Reading the interface between a minibinder and a cupin domain

The target is a ChrR-like cupin domain-containing protein from Gammaproteobacteria.

Target sequence: MKTEMKRNMRTVTIICLLLSIPTLSESGDASKSGLTLTPEQLMWEPNPRVPGLGVARIISKGTEAGNYVYRVKFPKGRVVQAHSHPDDRTYTVLSGTWYVGWGEKFDESTLIALKPGSFYTEPAGVPHFISTPDGEAIVQITGVGPTTIHYIDDPAHASKK

The site considered here combines strands, which carry residues such as V55, Y70, F74 and W98, with loops that include E45 to R49 and T147 to H157. The binder is a helical minibinder of 63 residues that begins with no reliably modelled position on the target.

Starting binder sequence: SELIEAFLDFLDENLPGLKDMDQEEREKIIEKFKKLMAEKGIEVDEEEEEELEDILILYIIQV

This is the structural model for those sequences.
């Protein structure tokens, strides 16, 4: 039987998600209507180790088989070192300018600037890297799970310092 | 909050140098943390374990 302190820790993390996005708790629900979310209804899960970073999961956690949809918010100046995914992904830029480059090593000179409305694919296993030098950016990511990340180098170099 | 903070500290200390984060590796990371907590007399139940899995995913798969 878990203690009140353990429930408080889970409650604080999950309650921020549940209190702010009631419809996220119904993600994957087989209701009689489709899911609708306005930008204000999204629940951005912060990462306390990366100020300004957020993830808004819309469909699935991504670790299960099946369709997933989530959004990520990157703060200005974030760099994600070269990595790949086991699944095919699509990206749609919703806000700000998203920079993507292809290859096994971060190279600022090869970055491609993608404005809001831009679309791109990440084929399974293809190494790439990301940067947001101009400001905050938001993308929507879709694919068929399970998904994960495989860094080419040490993960300690995968985020902006 | 204390369990979550301990887990984040654990991840900061144990994820540098790992390149693959597939399901098997995530399960190993969670089990290693659970063992550490048990050594301190702290039991991690199923609901807490699911929460830790969510946190691990968010920690590593931001893009």
């Amino acid at each position: 039987m878990k203690t009140e302190m353990k429930r408080n820790m889970r409650t604080v993390t999950i309650i921020c998600l549940l209190l702010s996005i009631p419809t996220l708790s119904e993600s994957g629900d087989a209701s009689k209507s489709g899911l609708t979310l306005t930008p204000e209804q999204l629940m951005w899960e912060p990462n306390p180790r990366v100020p300004g970073l957020g993830v808004a999961r819309i469909i699935s956690k991504g670790t299960e088989a099946g369709n997933y949809v989530y959004r990520v918010k990157f703060p200005k100046g974030r760099v994600v070192q070269a990595h790949s995914h086991p699944d095919d992904r699509t990206y749609t830029v919703l806000s700000g300018t998203w920079y993507v480059g292809w290859g096994e090593k971060f190279d600022e000179s090869t970055l491609i600037a993608l404005k809001p409305g831009s679309f791109y694919t990440e084929p399974a296993g293809v190494p790439h890297f990301i940067s947001t030098p101009d400001g905050e950016a938001i993308v929507q990511i879709t694919g068929v799970g399970p998904t994960t990340i495989h860094y080419i180098d040490d993960p300690a170099h995968a985020s902006k310092k | 909050s204390e369990l979550i903070e301990a887990f984040l500290d654990f991840l900061d200390e144990n994820l540098p140098g790992l390149k693959d984060m597939d399901q098997e590796e995530r399960e190993k990371i969670i089990e290693k943390f659970k063992k550490l907590m048990a050594e301190k007399g702290i039991e991690v139940d199923e609901e807490e374990e699911e929460e830790l899995e969510d946190i691990l995913i968010l920690y590593i798969i931001q893009v």

Every structure and binding outcome here is a computed prediction, not an assay result. Each design is compared with the template, the best design so far, which changes only where stated. Substitutions are always in the binder.

1. The design changes E to Q at position 2, in the first helix, and G to W at position 17, in a loop. Neither original residue has reliable contacts. Does this variant lose predicted affinity? Prediction: No, affinity is about preserved. Removing a charge and adding a large ring leave the binder's placement uncertain.

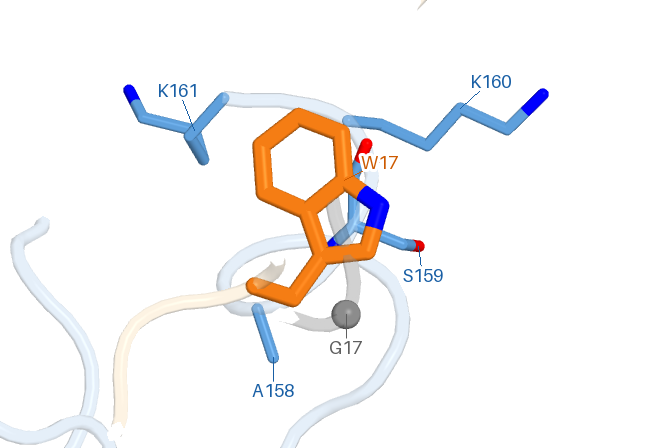
G to W at position 17 near target A158 to K161, with the old binder laid onto the new pose, the old residue gray, the new one orange and the target blue. The close-ups each come from a single predicted structure, whose polar contacts are dashed; the description keeps to bonds found in a majority of the models.

2. Next come E to Y at position 51, in the third helix, and Q to L at position 62, in the tail, neither with known partners. Would you expect binding to improve, suffer or hold? Prediction: It likely holds. Both new side chains are more hydrophobic, but no dependable interface emerges.

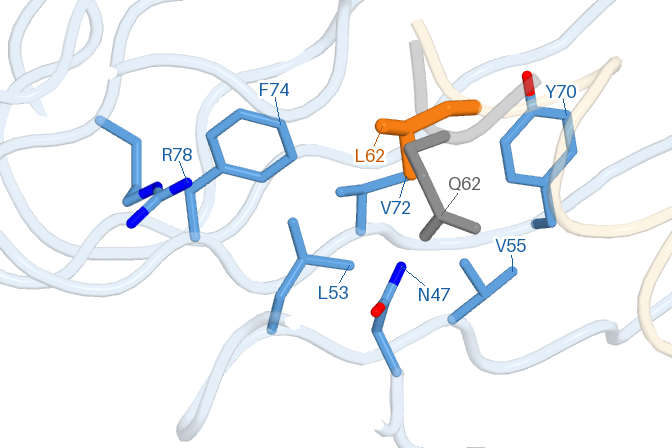
Q to L at position 62, with target L53, V55, Y70, V72 and F74.

3. The binder's last residue, with no established contacts, goes from V to K at position 63. How would you rate this substitution? Prediction: Harmful, most likely. A long, charged side chain replaces a compact hydrophobic one, but without a trustworthy pose the loss cannot be traced to a contact.

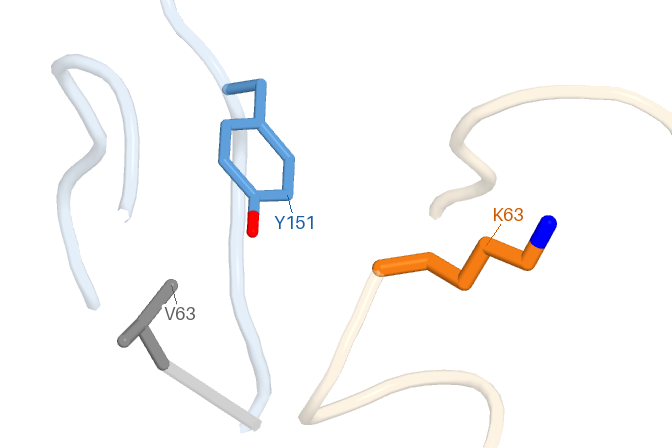
V to K at position 63, with target Y151 and the old binder laid onto the new pose.

4. This design takes S to R at position 1 and I to R at position 61, near opposite ends of the still unplaced binder. Is it predicted to bind more strongly? Prediction: No, it appears to bind more weakly. The placement remains unresolved, and neither added charge can be blamed individually.

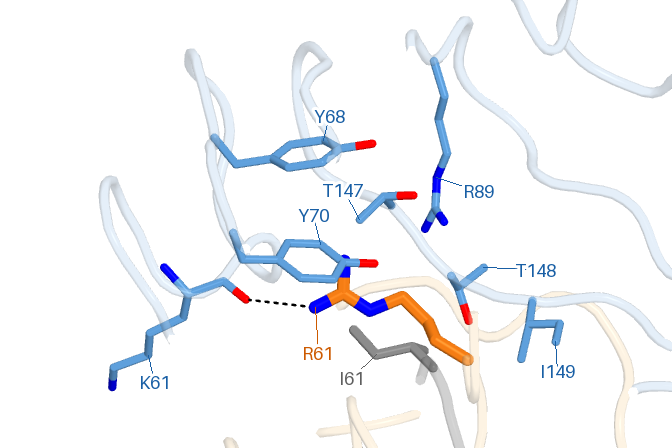
I to R at position 61, with target K61, Y70, R89 and T147 to I149.

5. Now the substitutions are E to Q at position 5, in the first helix, and Q to K at position 62, again without known partners. Do they affect modelled binding? Prediction: They seem to, as binding weakens. All the designs that have lost ground so far put positive charge in the tail, although no reliable contacts support that explanation.

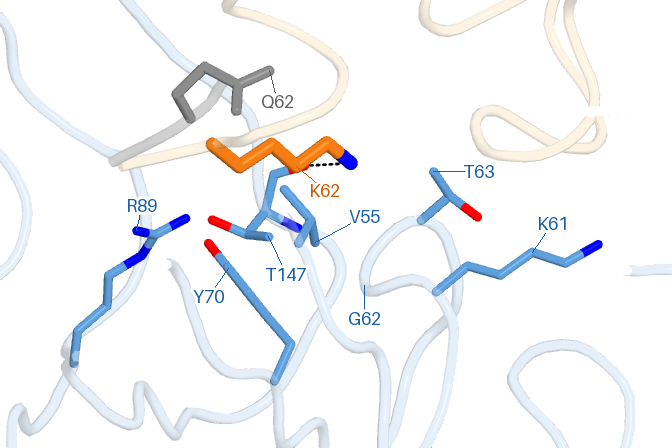
Q to K at position 62, with target V55, K61, T63, Y70 and R89.

6. In the loop before the third helix, where no contacts are established, the design changes V to I at position 44 and D to S at position 45. Does it lose predicted affinity? Prediction: No, affinity is about the same. A slightly larger side chain and one less charge do not settle the binder onto the target.

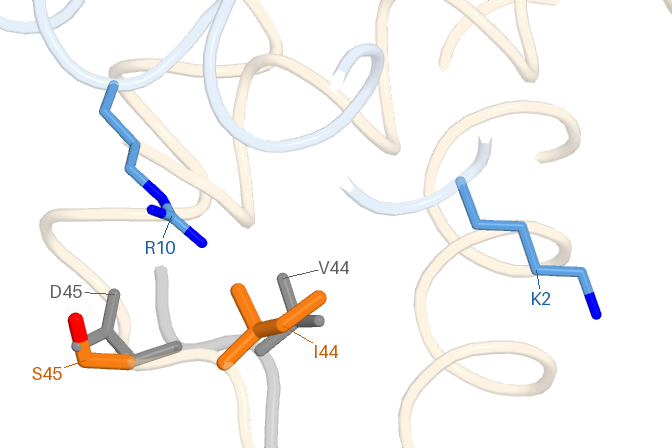
V to I at position 44 and D to S at position 45, with target K2 and R10.

7. This design changes M to F at position 21, in the loop after the first helix, and E to R at position 51. Neither old residue has a defined partner. Will modelled binding improve, suffer or hold? Prediction: It likely improves greatly, and both substitutions enter the template. The binder now has a credible pose. F21 rests against target I149 and Y151, while its backbone hydrogen-bonds to T148 and to the backbone of I149. R51 makes no consistent target contact. The ring looks like an anchor, but this pair of changes cannot establish which deserves the credit.

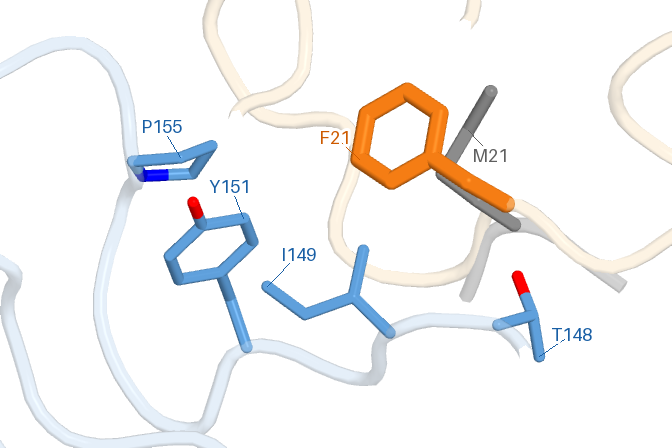
M to F at position 21, with target T148, I149, Y151 and P155.

8. The substitution Q to L at position 62 returns, now alone. Q62 lies against target T148 and I149, with a backbone hydrogen bond to Y70. How would you rate it here? Prediction: Beneficial, most likely, and L62 joins the template. Leucine keeps those contacts, while binder Y59 reaches target A158 and the backbone of binder V63 bonds to H85. A nonpolar side chain probably suits I149 better. In design 2, the unplaced binder may have offered it no stable surface to use.

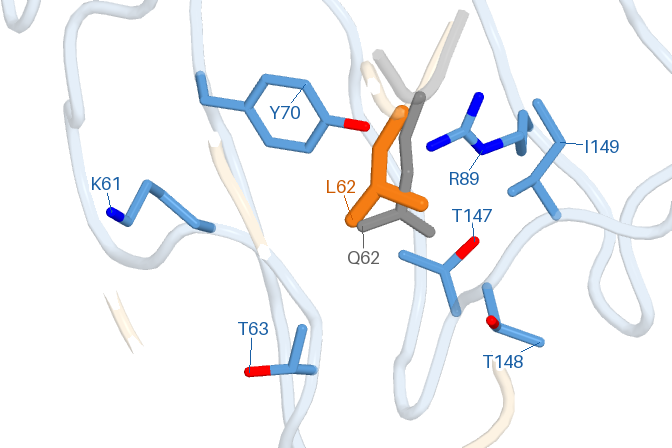
Q to L at position 62, with target Y70, R89, T148 and I149.

9. The design changes D to L at position 12 and L to W at position 58. D12, in the first helix, forms a salt bridge with target R49. L58, in the third, touches E45 and V55 and bonds to N47 through its backbone. Is stronger binding predicted? Prediction: No, it appears far weaker. L12 only grazes R49. W58 contacts N47, L53, G54 and V55 without the hydrogen bond, and binder I61 leaves target L53 and F74. The lost charge pair, the bulky ring or both could be responsible.

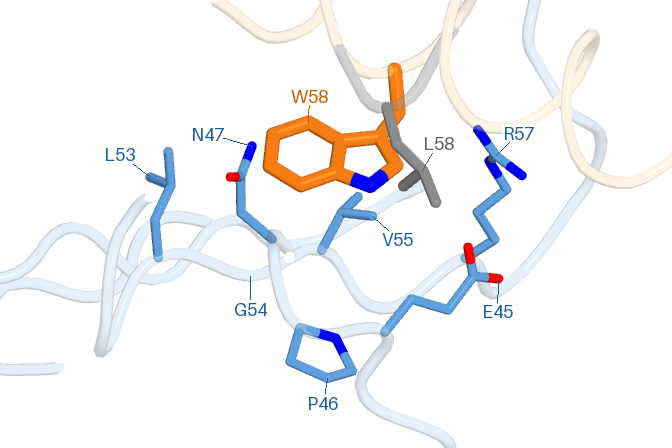
L to W at position 58, with target E45, N47, L53, G54 and V55.

10. Here the substitutions are D to N at position 20 and I to N at position 61. Loop residue D20 hydrogen-bonds to target H150, and I61 sits against L53 and F74. Does the pair affect modelled binding? Prediction: It seems to, as binding improves, and both pass into the template. N20 touches H150 without the hydrogen bond, which binder D22 now makes, and binder K19 gains contact with target D153 and D154. N61 keeps the same neighbours. Removing negative charge may help the loop approach those aspartates, but neither substitution is tested alone.

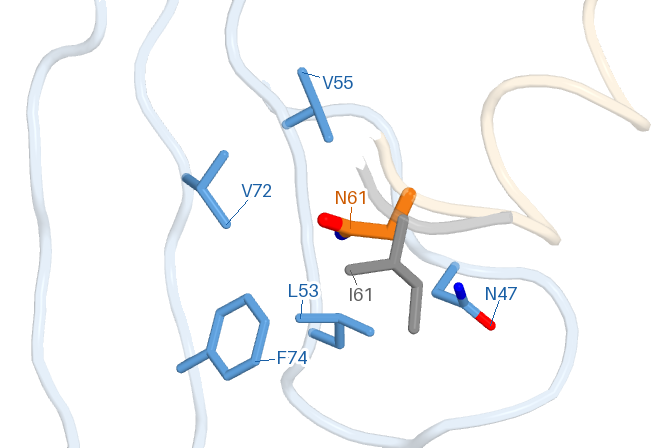
I to N at position 61, with target N47, L53, V55, V72 and F74.

11. In the second helix, the design changes R to L at position 26. The arginine only brushes target T63 and T148. Does the variant lose predicted affinity? Prediction: Yes, a great deal. L26 has no lasting target contact, and the backbone bond from binder Y59 to target N47 disappears. The arginine's faint contacts do not explain so large a loss.

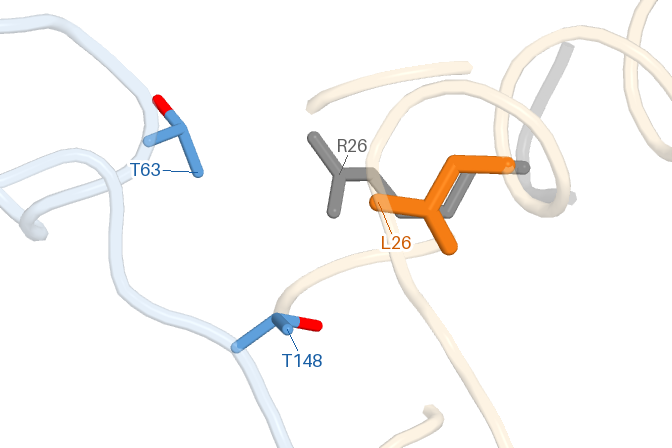
R to L at position 26, with target T63 and T148.

12. Next is K to S at position 19. This loop lysine pairs backbone to backbone with target Y151 and lies along Y151, D153 and D154. Will modelled binding improve, suffer or hold? Prediction: It likely suffers badly. Serine keeps the backbone bond and the Y151 contact but misses both aspartates. Lysine's reach and positive charge probably suit this acidic stretch, even without a defined salt bridge.

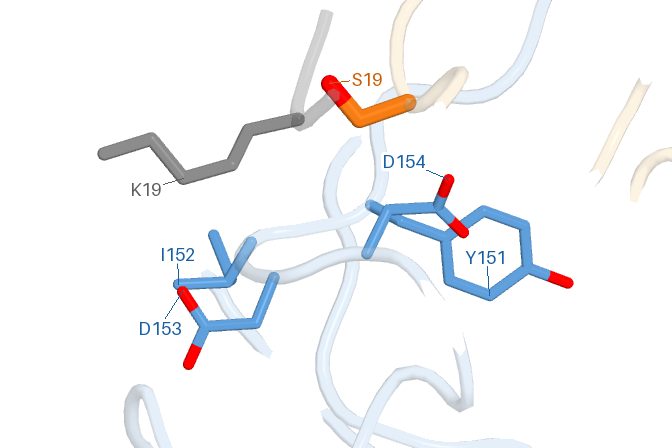
K to S at position 19, with target Y151 to D154.

13. The design changes F to R at position 21, where the ring meets target I149 and Y151 and the backbone bonds to T148 and I149. How would you rate it? Prediction: Very harmful, most likely. Arginine retains these contacts, yet the backbone bonds from binder G17 to target D154 and from binder Y59 to target N47 are lost. A flexible, charged side chain probably fits this hydrophobic surface less well than a flat ring.

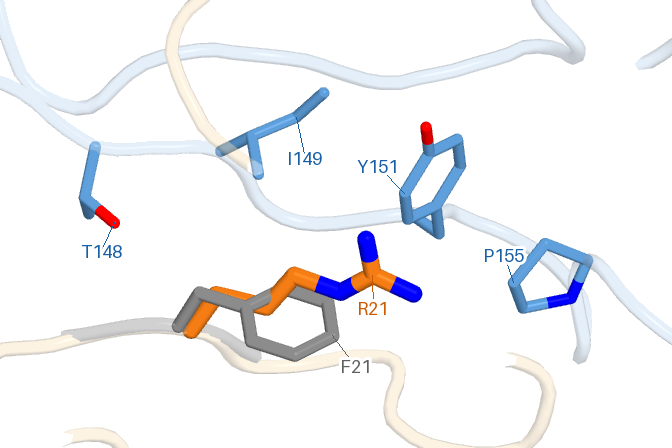
F to R at position 21, with target T148, I149, Y151 and P155.

14. The substitution is V to I at position 63. The terminal valine nestles among target F74, V80 and W98, with a backbone bond to H85. Is stronger binding predicted? Prediction: No, it appears much weaker. Isoleucine sits instead against V55, Y70 and V72, its backbone bonding to R89, and binder N61 loses target F74. The valine's pocket may be too tight for another carbon, forcing the tail to move.

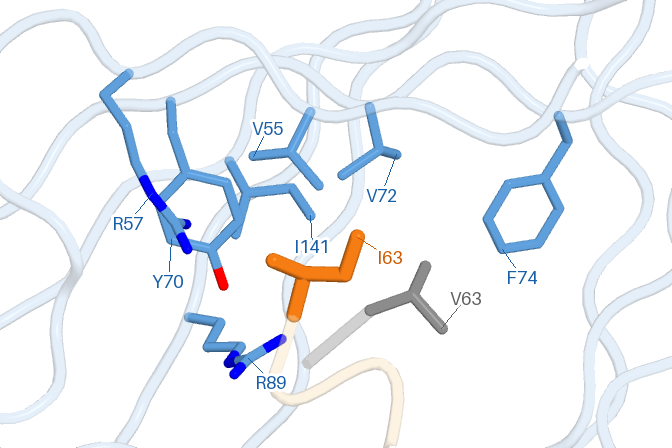
V to I at position 63, with target V55, Y70, V72, F74 and R89.

15. In the third helix, the design changes D to N at position 54. The aspartate forms a salt bridge with target K61. Does this affect modelled binding? Prediction: It seems to, as binding weakens sharply. Asparagine only skims E45, R57 and K61. Binder I60 gains contacts with target I149 and Y151, but binder Y59 loses its bond to N47 and its contact with P48. Because the two side chains are so similar in shape, the charge probably helps hold this helix in place.

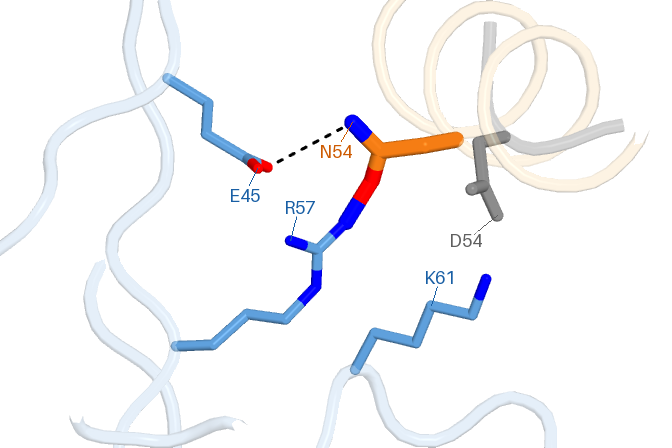
D to N at position 54, with target E45, R57 and K61.

16. This design changes R to H at position 26, where arginine lightly touches target T63 and T148. Does it lose predicted affinity? Prediction: Yes, the loss is large. Histidine just reaches T148, and binder Y59 again loses its bond to target N47. Leucine and histidine are both shorter and largely uncharged, so arginine's length or charge may matter in a way the contacts do not reveal.

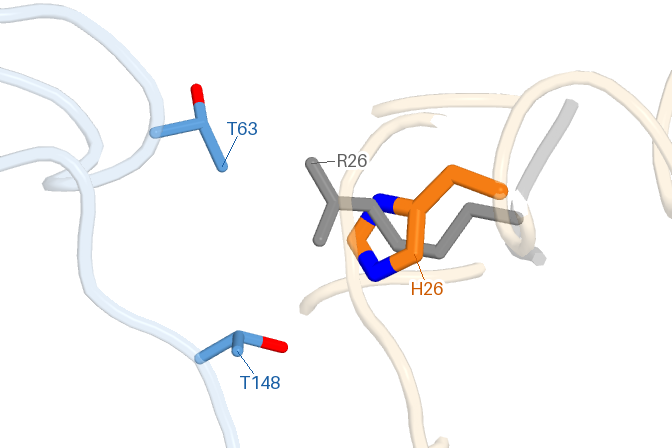
R to H at position 26, with target T63 and T148.

17. Now comes F to S at position 21, replacing the ring that lies on target I149 and Y151. Will modelled binding improve, suffer or hold? Prediction: It likely suffers greatly. Serine keeps the backbone pairing with I149 and adds a side-chain bond to that backbone, but the packing and the T148 bond vanish. In the tail, binder V63 also loses target W98. Together with the arginine result, this suggests that hydrogen bonds cannot replace the ring's hydrophobic surface.

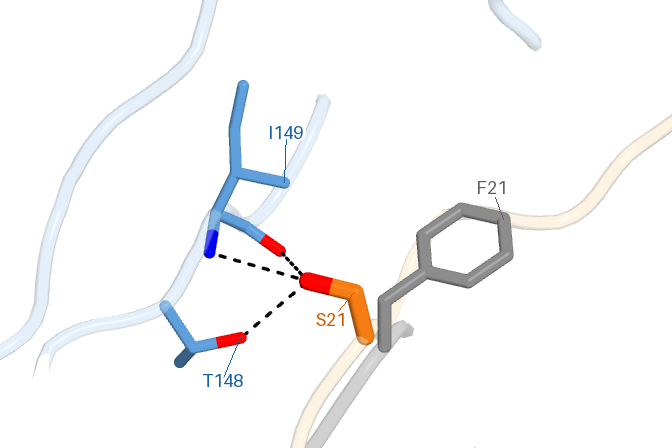
F to S at position 21, with target T148 and I149 and the old binder laid onto the new pose.

18. The design changes L to F at position 8 and F to A at position 21. L8, in the first helix, leans on target P48 and R49, while F21 meets I149 and Y151. How would you rate the pair? Prediction: Very harmful, most likely. The binder shifts. F8 touches N47, P48 and R49, but A21 only grazes H157, and binder K19 loses its backbone pairing with target Y151. Removing the ring at 21 is a plausible cause given the other variants there, though F8 may contribute.

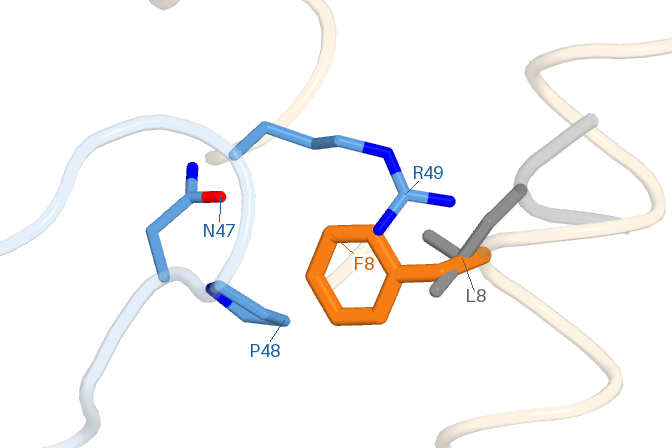
L to F at position 8, with target N47, P48 and R49.

19. This design changes L to V at position 8, which contacts target P48 and R49, and N to L at position 20, which contacts H150. Is stronger binding predicted? Prediction: No, it appears far weaker. The binder can no longer be placed reliably. Valine may fit poorly in the helix, or leucine may disturb the polar loop, but no contacts are available to decide.

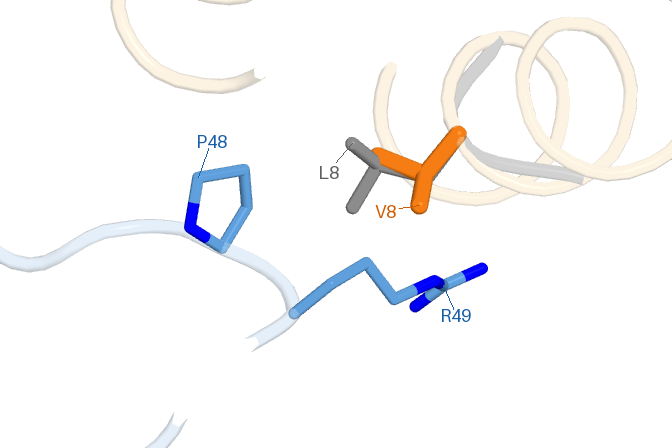
L to V at position 8, with target P48 and R49 and the variant laid onto the template's pose.

The best design overall is design 10, whose predicted binding is far better than the start's and whose modelled interface is confident. It carries N20, F21, R51, N61 and L62.

Final binder sequence: SELIEAFLDFLDENLPGLKNFDQEEREKIIEKFKKLMAEKGIEVDEEEEERLEDILILYINLV

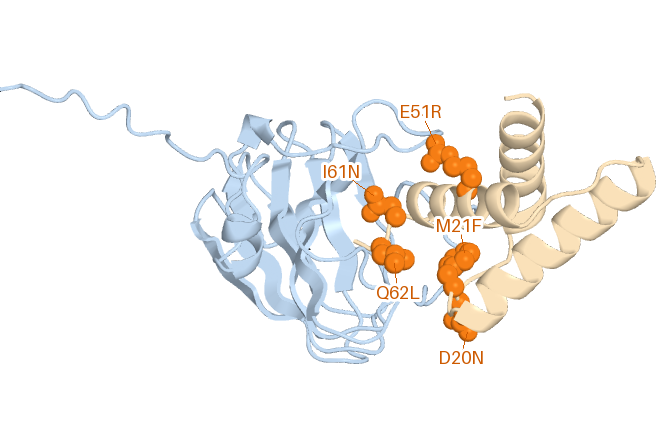
The final complex, with the target pale blue, the binder pale orange and the side chains that differ from the start as orange spheres.

For this target, the predictions favor a binder loop that pairs with the backbone of target I149 and Y151. That loop does best with an aromatic ring at position 21 and a long, positive side chain at 19 facing target D153 and D154, with polar N20 and D22 beside target H150.

In the binder's tail, the predictions favor leucine at 62 against target T148 and I149, and a compact valine at 63 among F74, V80 and W98. Asparagine is accommodated at 61. On the helices, they favor a negative charge at 54 for target K61 and arginine at 26, although its role is unexplained. The best model also pairs binder D9 and D12 with target R49, and sets binder L8, L58 and Y59 against the target's E45 to R49 loop, though none of these is tested alone.

The predictions argue against a small or charged residue at 21, serine at 19, a neutral residue at 54, leucine or histidine at 26, and extra bulk at 63.